# Minibinder designs against an antitoxin domain protein from Phenylobacterium

The target was an antitoxin Xre/MbcA/ParS toxin-binding domain-containing protein from an unclassified Phenylobacterium.

Target sequence: MAGLEASILRQSDMLSGDGFGQLAGLGPAELDRRRLAREVLAFEVGPDCIRAPMWQVAADRSLLPGLPRLFELLGDDPWAVYLFLTTPHPDFGWGAPLESLRRGITAPVLAAAEGLEPNK

Starting minibinder: DVEELIEELLKEAGVSPDDPELYKIHKEALAFYAWFFKKNGYSLKEFKAKLKKMKKKIKKYVKKNQ

Predicted complex (target, then binder):
């Protein structure tokens, strides 16, 4: 898993905090607030150093809907959220749930995440 | 070995390594399920039961796209 994480973090769509803030129109304090509220998916890669996927930001600069609930459903784990969103899933015709979420189609994505719970 | 289990499951579902796009899509899905279920402490029996359900969905998709 650590090798996969390092590979993902090196991808060109993994923006620095400054780069992500510029893209999303968020100053550093607002970015921190949204990260802590789980409204932005980000990975801590050092002290005061994050990486955040650029695909969270729409053309109108809005962020992904439903992220705080996804974090709750997936154990408050940024890697579980990332992998869930980017992995082909049968409920989405073997496309990634991310594509539905970017179009604002939130409820089926949350339902698929609920279906991962171990008590089933 | 998890990798061997995934490869056997893909073969049983009818996913050929000679179709690299189909192989990649379904291997990624199974690898995520395996990672997630291990993270949440599923027993080996529970893990295999969940992956078997995924195998059926893959098999259905493969048959539909023949």
């Amino acid at each position: 898993m650590a090798g996969l994480e390092a590979s993902i973090l090196r991808q060109s769509d993994m923006l620095s905090g400054d780069g992500f803030g510029q893209l999303a129109g968020l100053g550093p304090a607002e970015l921190d607030r949204r990260r802590l509220a789980r409204e932005v998916l980000a990975f801590e890669v050092g002290p005061d150093c994050i990486r955040a996927p650029m695909w969270q930001v729409a053309a109108d600069r809005s962020l992904l809907p439903g992220l705080p609930r996804l974090f709750e459903l997936l154990g408050d784990d940024p890697w579980a959220v990332y992998l869930f969103l980017t992995t082909p899933h049968p409920d989405f015709g073997w496309g990634a749930p991310l594509e539905s979420l970017r179009r604002g189609i939130t409820a089926p994505v949350l339902a698929a995440a609920e279906g991962l719970e171990p008590n089933k | 070995d998890v990798e061997e289990l995934i490869e056997e499951l893909l073969k049983e579902a009818g996913v050929s390594p000679d179709d690299p796009e189909l192989y990649k899509i379904h291997k990624e899905a199974l690898a995520f399920y395996a990672w997630f279920f291990k993270k949440n402490g599923y027993s080996l029996k529970e893990f295999k039961a969940k992956l078997k359900k995924m195998k059926k969905k893959i098999k259905k998709y493969v048959k539909k796209n023949q």

All structures and effects described here came from computation, and none was measured experimentally.

## Design 1

Phe32Ile, Lys57Ile and Tyr61Phe together were expected to hurt badly relative to the parent, the best binder so far. In helix 2, the binder's Phe32 had filled a largely hydrophobic patch formed by the target's Leu83, Phe84, Thr87 and Leu116. In helix 3, Lys57 and Tyr61 had met the target's Pro90 and Trp94, respectively. The variant could not be placed reliably, and no single change could be blamed.

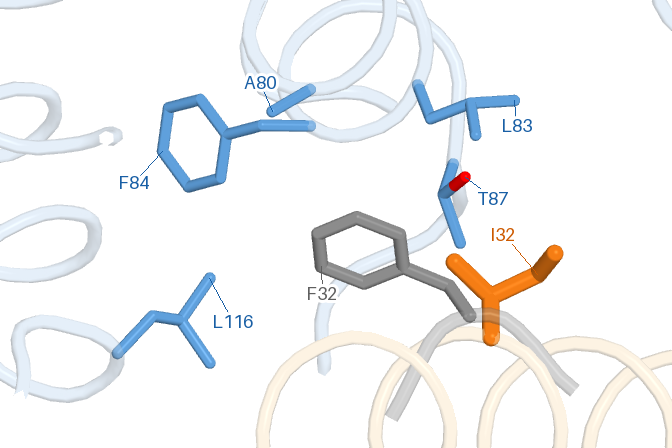
Phe32Ile beside the target's Leu83, Phe84, Thr87 and Leu116, with the old side chain gray, the new one orange and target residues blue. These views use one predicted model apiece and draw its polar contacts as dashes; the description keeps to bonds found in a majority of the models.

## Design 2

His26Phe, in helix 2, was expected to help. Both rings lay against the target's Trp94, but the less polar phenyl ring probably made a better partner for that broad indole surface. The binder's Phe37 also gained contact with the target's Pro118. This design became the parent.

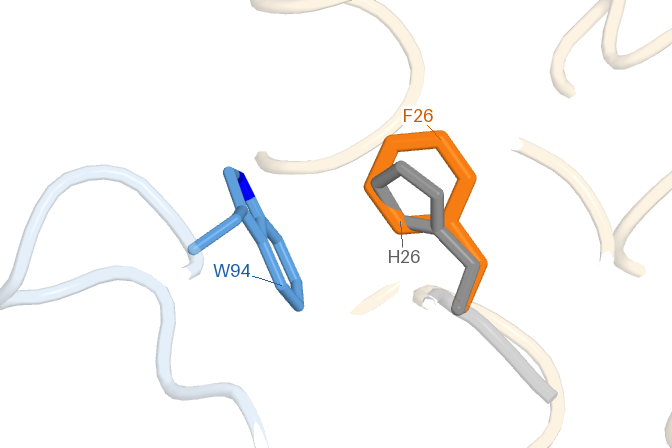
His26Phe next to the target's Trp94.

## Design 3

Tyr33Leu, Lys50Gln and Met54Gln were expected to help as a set, and all were carried forward. The contacts did not explain the gain. Leu33 in helix 2 only grazed the target's Leu116, where tyrosine had rested. In helix 3, Gln50 lost the lysine's hydrogen bond to the backbone of the target's Gly115, and Gln54 kept only faint contact with the target's Pro90 and Trp94.

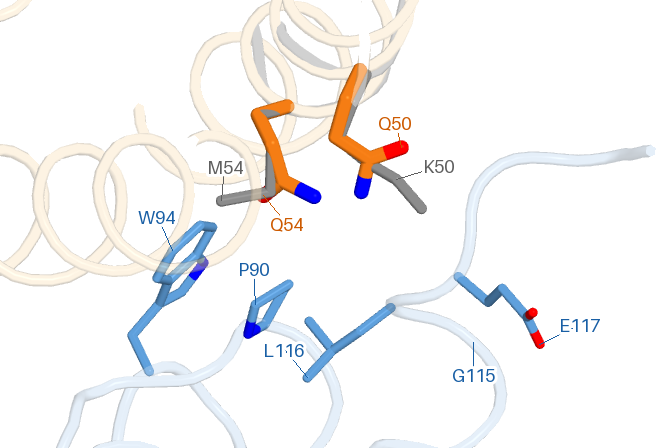
Met54Gln and Lys50Gln near the target's Pro90, Trp94, Gly115, Leu116 and Glu117.

## Design 4

Combining Ile25Phe, Phe37Tyr and Gln50Lys was expected to hurt, so the parent stayed. Phe25, in helix 2, met the target's Pro88 and Trp94 just as isoleucine had. Tyr37 remained against the target's Pro118 and added a hydrogen bond to the Leu116 backbone, while Lys50 bonded to the target's Gly115 backbone and touched Leu116. These apparently favorable additions left the loss unexplained.

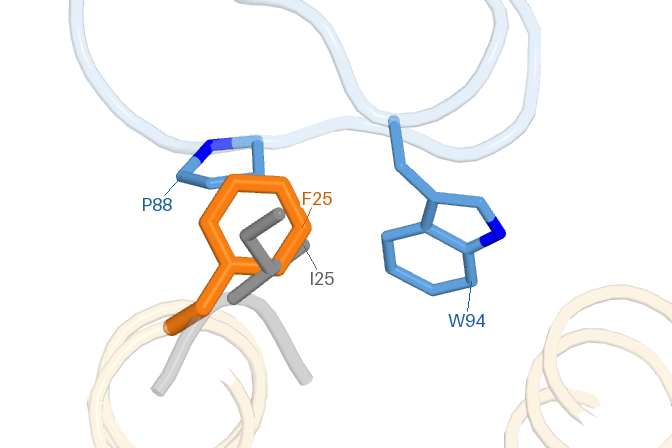
Ile25Phe beside the target's Pro88 and Trp94.

## Design 5

On its own, Phe36Leu was expected to hurt. The binder's Phe36, in helix 2, had spanned the target's Leu74 and Leu116, whereas leucine reached only Leu116. Hydrophobicity alone seemed insufficient here without the reach of a ring, and Phe36 was retained.

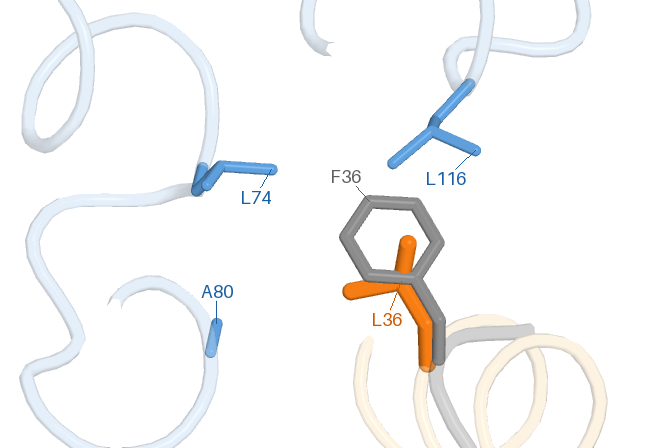
Phe36Leu among the target's Leu74, Ala80 and Leu116.

## Design 6

Phe26Tyr was expected to hurt severely and was dropped. The parent's Phe26 had rested on the target's Trp94, but the variant gave no dependable binding arrangement. Since only a hydroxyl had been added, the site may have lacked room or a hydrogen-bond partner for it.

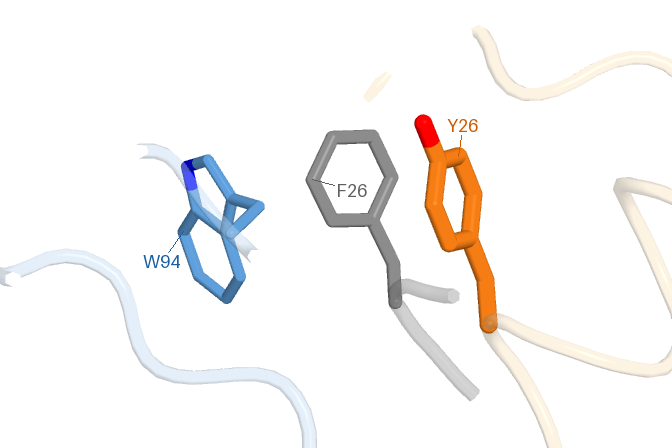
Phe26Tyr near the target's Trp94, with the variant laid onto the parent's pose.

## Design 7

Little difference was expected from Glu28Lys, in helix 2. Glutamate had only brushed the target's Thr87 and Pro88, while lysine settled against both and hydrogen-bonded to the target's Thr86 backbone. The cost of ordering a flexible side chain may have offset those contacts. Glu28 stayed.

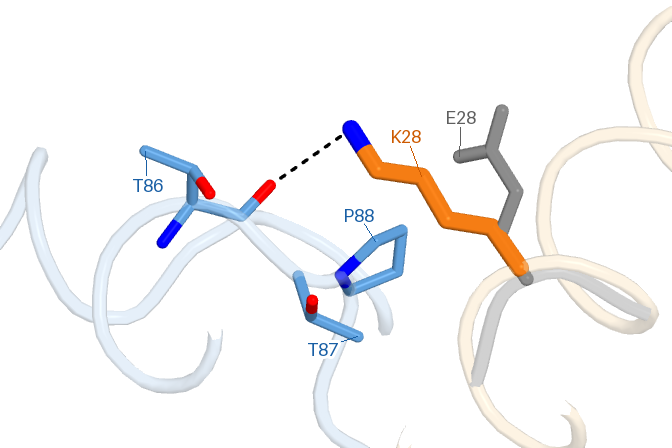
Glu28Lys alongside the target's Thr86, Thr87 and Pro88.

## Design 8

Phe32Ile, Phe37Trp and Ile58Tyr were jointly expected to hurt a great deal, and none was kept. No credible complex emerged. The changes removed the ring from the target's patch around Phe84 and enlarged the side chains that had met its Pro118 and, from helix 3, its Trp94. Sharing Phe32Ile with design 1 made that change a suspect, although crowding could also have contributed.

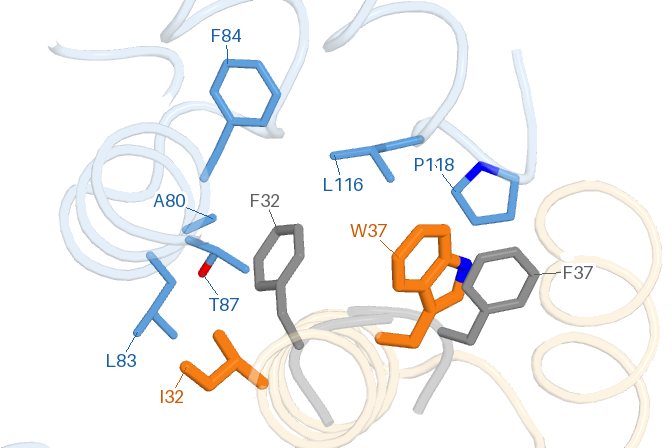
Phe32Ile and Phe37Trp with the target's Leu83, Phe84, Thr87, Leu116 and Pro118.

## Design 9

Phe32Val alone was expected to hurt greatly. Valine kept contact with the target's Thr87 but lost Leu83, Phe84 and Leu116. The binder's Phe36 picked up the target's Ala80 and Phe84, which did not make up the loss. A short, branched side chain probably left the patch underfilled, a reading that also fitted both designs containing Ile32. Phe32 remained.

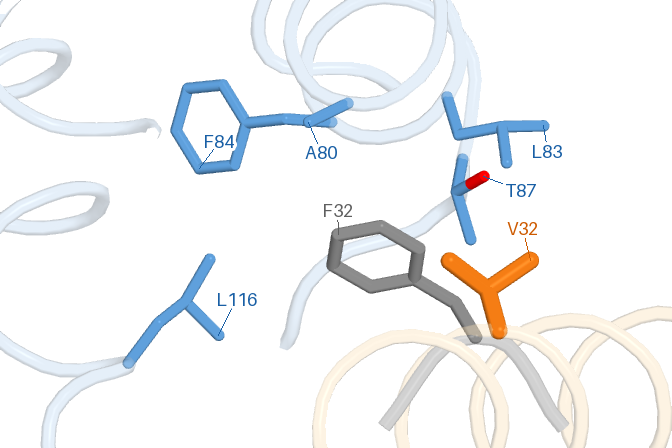
Phe32Val facing the target's Ala80, Leu83, Phe84, Thr87 and Leu116.

## Design 10

Phe26Leu was expected to hurt and was set aside. Leucine still touched the target's Trp94, and the binder's Glu28 gained contact with the target's Pro88. Alongside the histidine and tyrosine results, this suggested that position 26 suited a ring that was both flat and nonpolar.

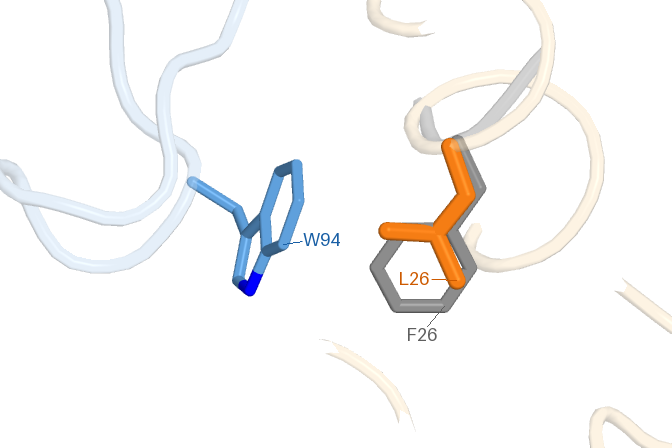
Phe26Leu beside the target's Trp94.

## Design 11

Tyr61Phe was expected neither to help nor to hurt. Either ring lay against the target's Trp94, so the hydroxyl appeared dispensable, and this change was unlikely to have caused design 1's outcome by itself. The parent kept Tyr61.

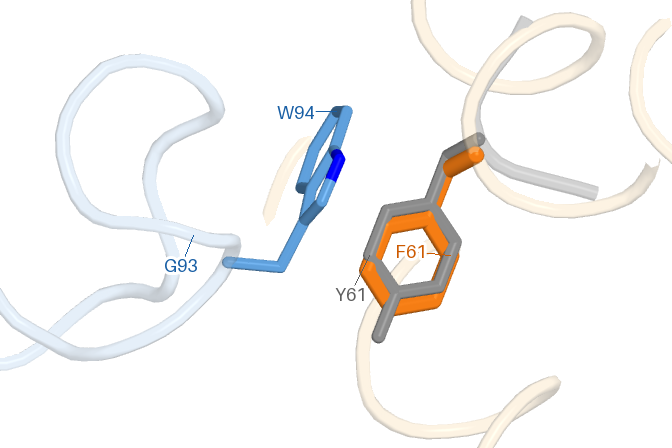
Tyr61Phe near the target's Gly93 and Trp94.

## Design 12

Together, Glu28Gln, Lys53Met and Tyr61Asn were expected to hurt heavily, and the parent stood. The variant's position on the target was uncertain. Glu28 had been marginal at the target's Thr87 and Pro88, as had Lys53, in helix 3, at the target's Asn119. Removing the binder's Tyr61 ring from the target's Trp94 was therefore a plausible cause, though it was not isolated.

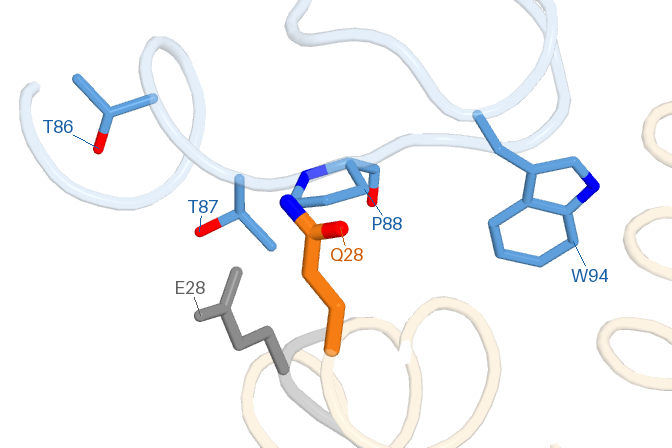
Glu28Gln near the target's Thr86, Thr87, Pro88 and Trp94, with the variant laid onto the parent's pose.

## Design 13

Phe36Tyr, Phe37Tyr and Gln50Lys were expected to help in combination, giving a new parent. Tyr36 preserved the span between the target's Leu74 and Leu116. Tyr37 kept the target's Pro118 and added both packing and a backbone hydrogen bond at Leu116. Lys50, which unlike glutamine engaged the target steadily, touched Leu116 and bonded to the Gly115 and Glu117 backbones. The binder's Gln54 also settled against the target's Pro90 and Trp94.

Hydroxyl and ammonium groups are natural partners for exposed backbone carbonyls. Design 4 had also carried Tyr37 and Lys50, however, so the different outcome could have come from adding Tyr36, keeping Ile25, or both.

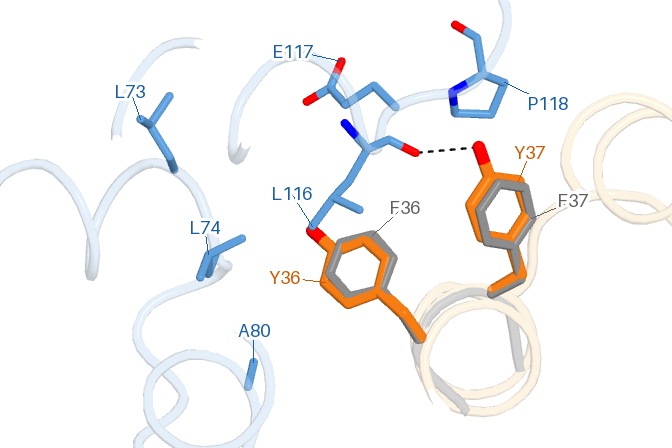
Phe36Tyr and Phe37Tyr with the target's Leu74, Leu116, Glu117 and Pro118.

## Design 14

Ile25Phe by itself was expected to hurt. In this parent, Ile25 touched only the target's Pro88. Phenylalanine reached Trp94 as well, but the binder's Gln54 lost the target's Pro90 and Trp94. The larger ring may have disturbed the fit around the tryptophan, which could also account for design 4. Ile25 was kept.

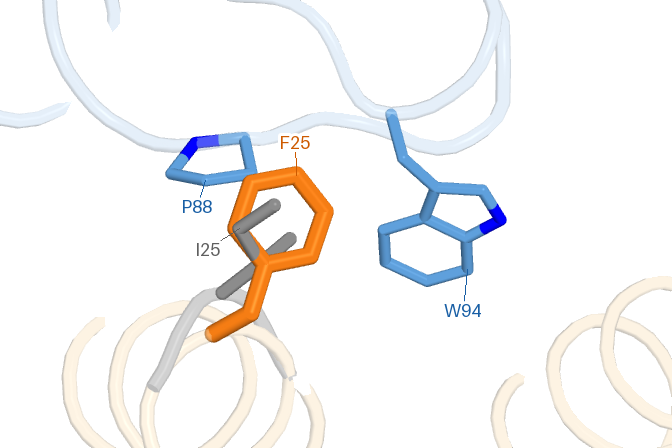
Ile25Phe next to the target's Pro88 and Trp94.

## Design 15

The set of Ile25Phe, Lys48Glu and Gln54Leu was expected to hurt and was not adopted. Phe25 again reached the target's Trp94 in addition to Pro88, while the binder's Ala29 and Leu54 lost that tryptophan, Leu54 holding only Pro90. Position 48, in helix 3, made no lasting contact with either charge, and Tyr36 gained the target's Ala80. The pattern again suggested crowding by Phe25.

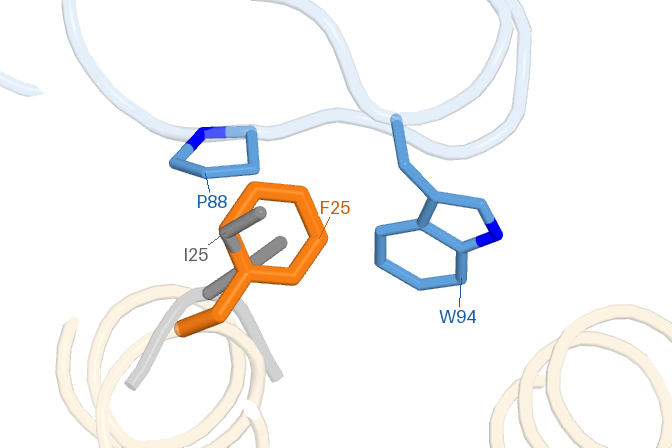
Ile25Phe with the target's Pro88 and Trp94.

## Design 16

Tyr36Met, Lys39Asn and Lys57Ile were expected to hurt sharply as a group, so the parent was retained. The model found no trustworthy placement. The changes removed the ring between the target's Leu74 and Leu116, the helix 2 lysine that formed a salt bridge with its Asp77, and the lysine lying along its Pro90. Any of these might have mattered.

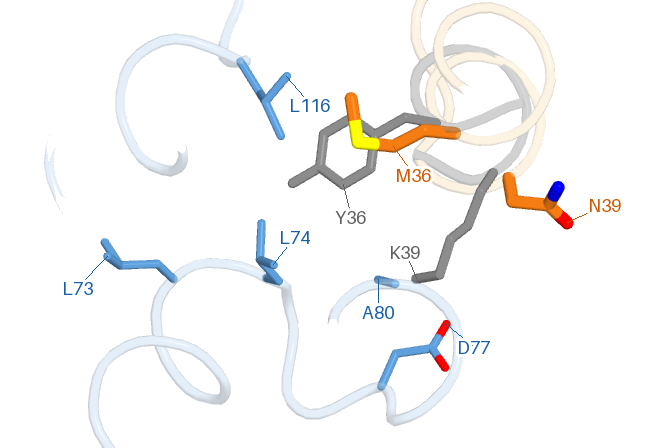
Tyr36Met and Lys39Asn near the target's Leu74, Asp77 and Leu116, with the variant laid onto the parent's pose.

## Design 17

Val2Met, Glu21Pro and Tyr42Leu, made together, were expected to hurt and were discarded. Positions 2 and 21, in helices 1 and 2, had no stable target contact before or after. Leu42, in the loop between helices 2 and 3, still met the target's Pro118, but the binder's Tyr37 and Glu46 lost it. Lys50 gained that proline while losing its bond to the target's Gly115, and Tyr36 gained the target's Ala80. The smaller loop residue may have rearranged this corner, though an effect of Pro21 on the helix was also possible.

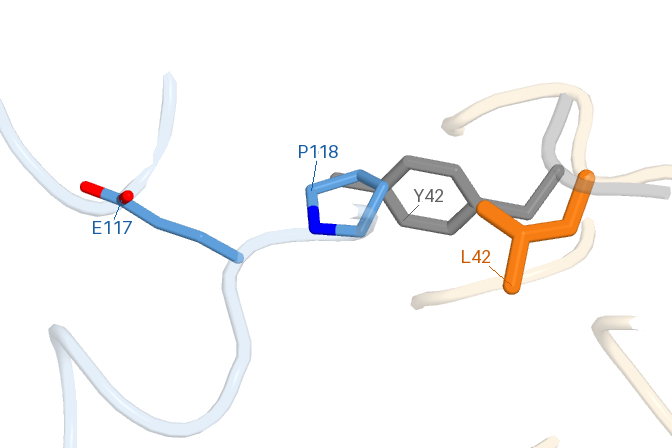
Tyr42Leu beside the target's Glu117 and Pro118.

## Design 18

Gln54Leu was expected to leave binding about the same. Leucine met the target's Pro90 and Trp94 as glutamine had, and the binder's Lys57 gained a salt bridge to the target's Asp91. Position 54 seemed to accept polar or nonpolar side chains, making Leu54 an unlikely sole cause of the loss in design 15. Gln54 stayed.

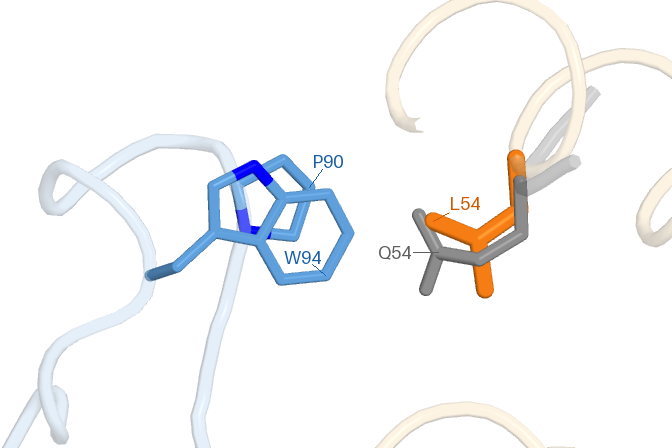
Gln54Leu near the target's Pro90 and Trp94.

## Design 19

Phe26Met, Leu33Phe and Glu46Pro were collectively expected to hurt by a wide margin, and the parent was kept. Met26 still touched the target's Trp94, Phe33 pressed on its Leu116 where leucine had only skimmed it, and Pro46, in helix 3, stayed against its Pro118. However, the binder's Trp35 lost the target's Trp79, and Lys50 lost its bond to the target's Glu117 backbone. Losing the ring at 26, adding bulk at 33 or constraining the backbone at 46 could each have contributed.

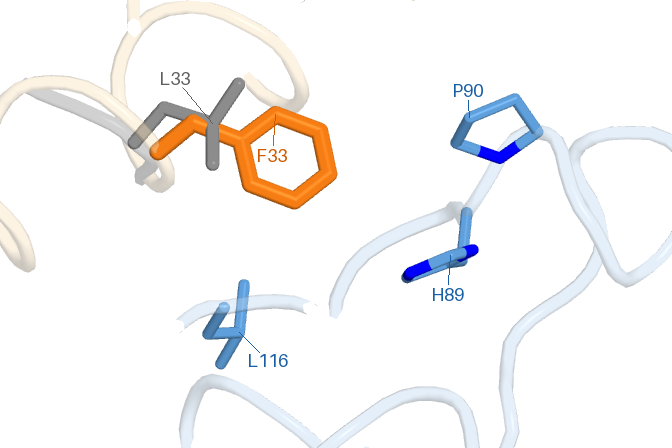
Leu33Phe with the target's His89, Pro90 and Leu116.

## The best design

Design 13 was the best overall. It had a confidently modelled interface and was expected to bind far better than the starting minibinder, from which it differed by His26Phe, Tyr33Leu, Phe36Tyr, Phe37Tyr and Met54Gln.

Final sequence: DVEELIEELLKEAGVSPDDPELYKIFKEALAFLAWYYKKNGYSLKEFKAKLKKQKKKIKKYVKKNQ

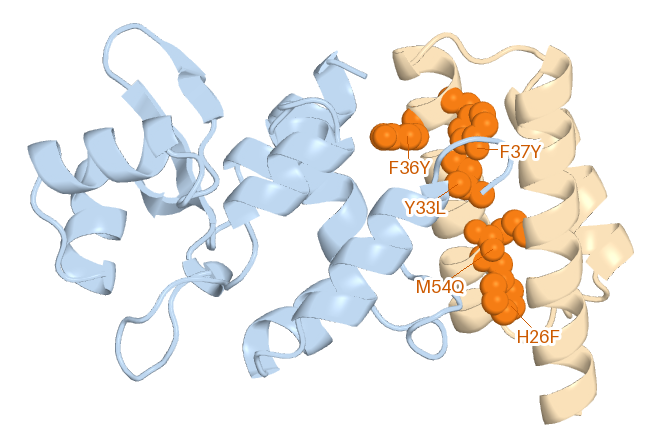
The final complex, with the target pale blue, the binder pale orange and side chains that differ from the start shown as orange spheres.

## What the predictions favored

The predictions favored aromatic side chains on helix 2 against the target's hydrophobic surface. The binder's Phe32 filled the target patch of Leu83, Phe84, Thr87 and Leu116, and a ring at 36 spanned the target's Leu74 and Leu116. The binder's Trp35, never varied, covered the target's Met1, Trp79, Ala80 and Leu83.

At the target's Trp94, phenylalanine was the preferred residue at binder position 26, accompanied by Ala29, Gln54, Ile58 and either tyrosine or phenylalanine at 61. Nearby, isoleucine was favored over phenylalanine at 25.

The best design also offered hydrogen-bond donors, Tyr37 and Lys50, to the target's backbone from Gly115 to Glu117. It placed Tyr42 against the target's Pro118 and paired Lys39 with the target's Asp77. Changes at these positions were only assessed in groups, so their individual value remained uncertain.

The predictions argued against shrinking the binder's rings at 26, 32 or 36, adding a hydroxyl at 26, or putting phenylalanine at 25. Extra contacts alone were a poor guide, since those gained with Lys28 or Leu54 brought no expected benefit.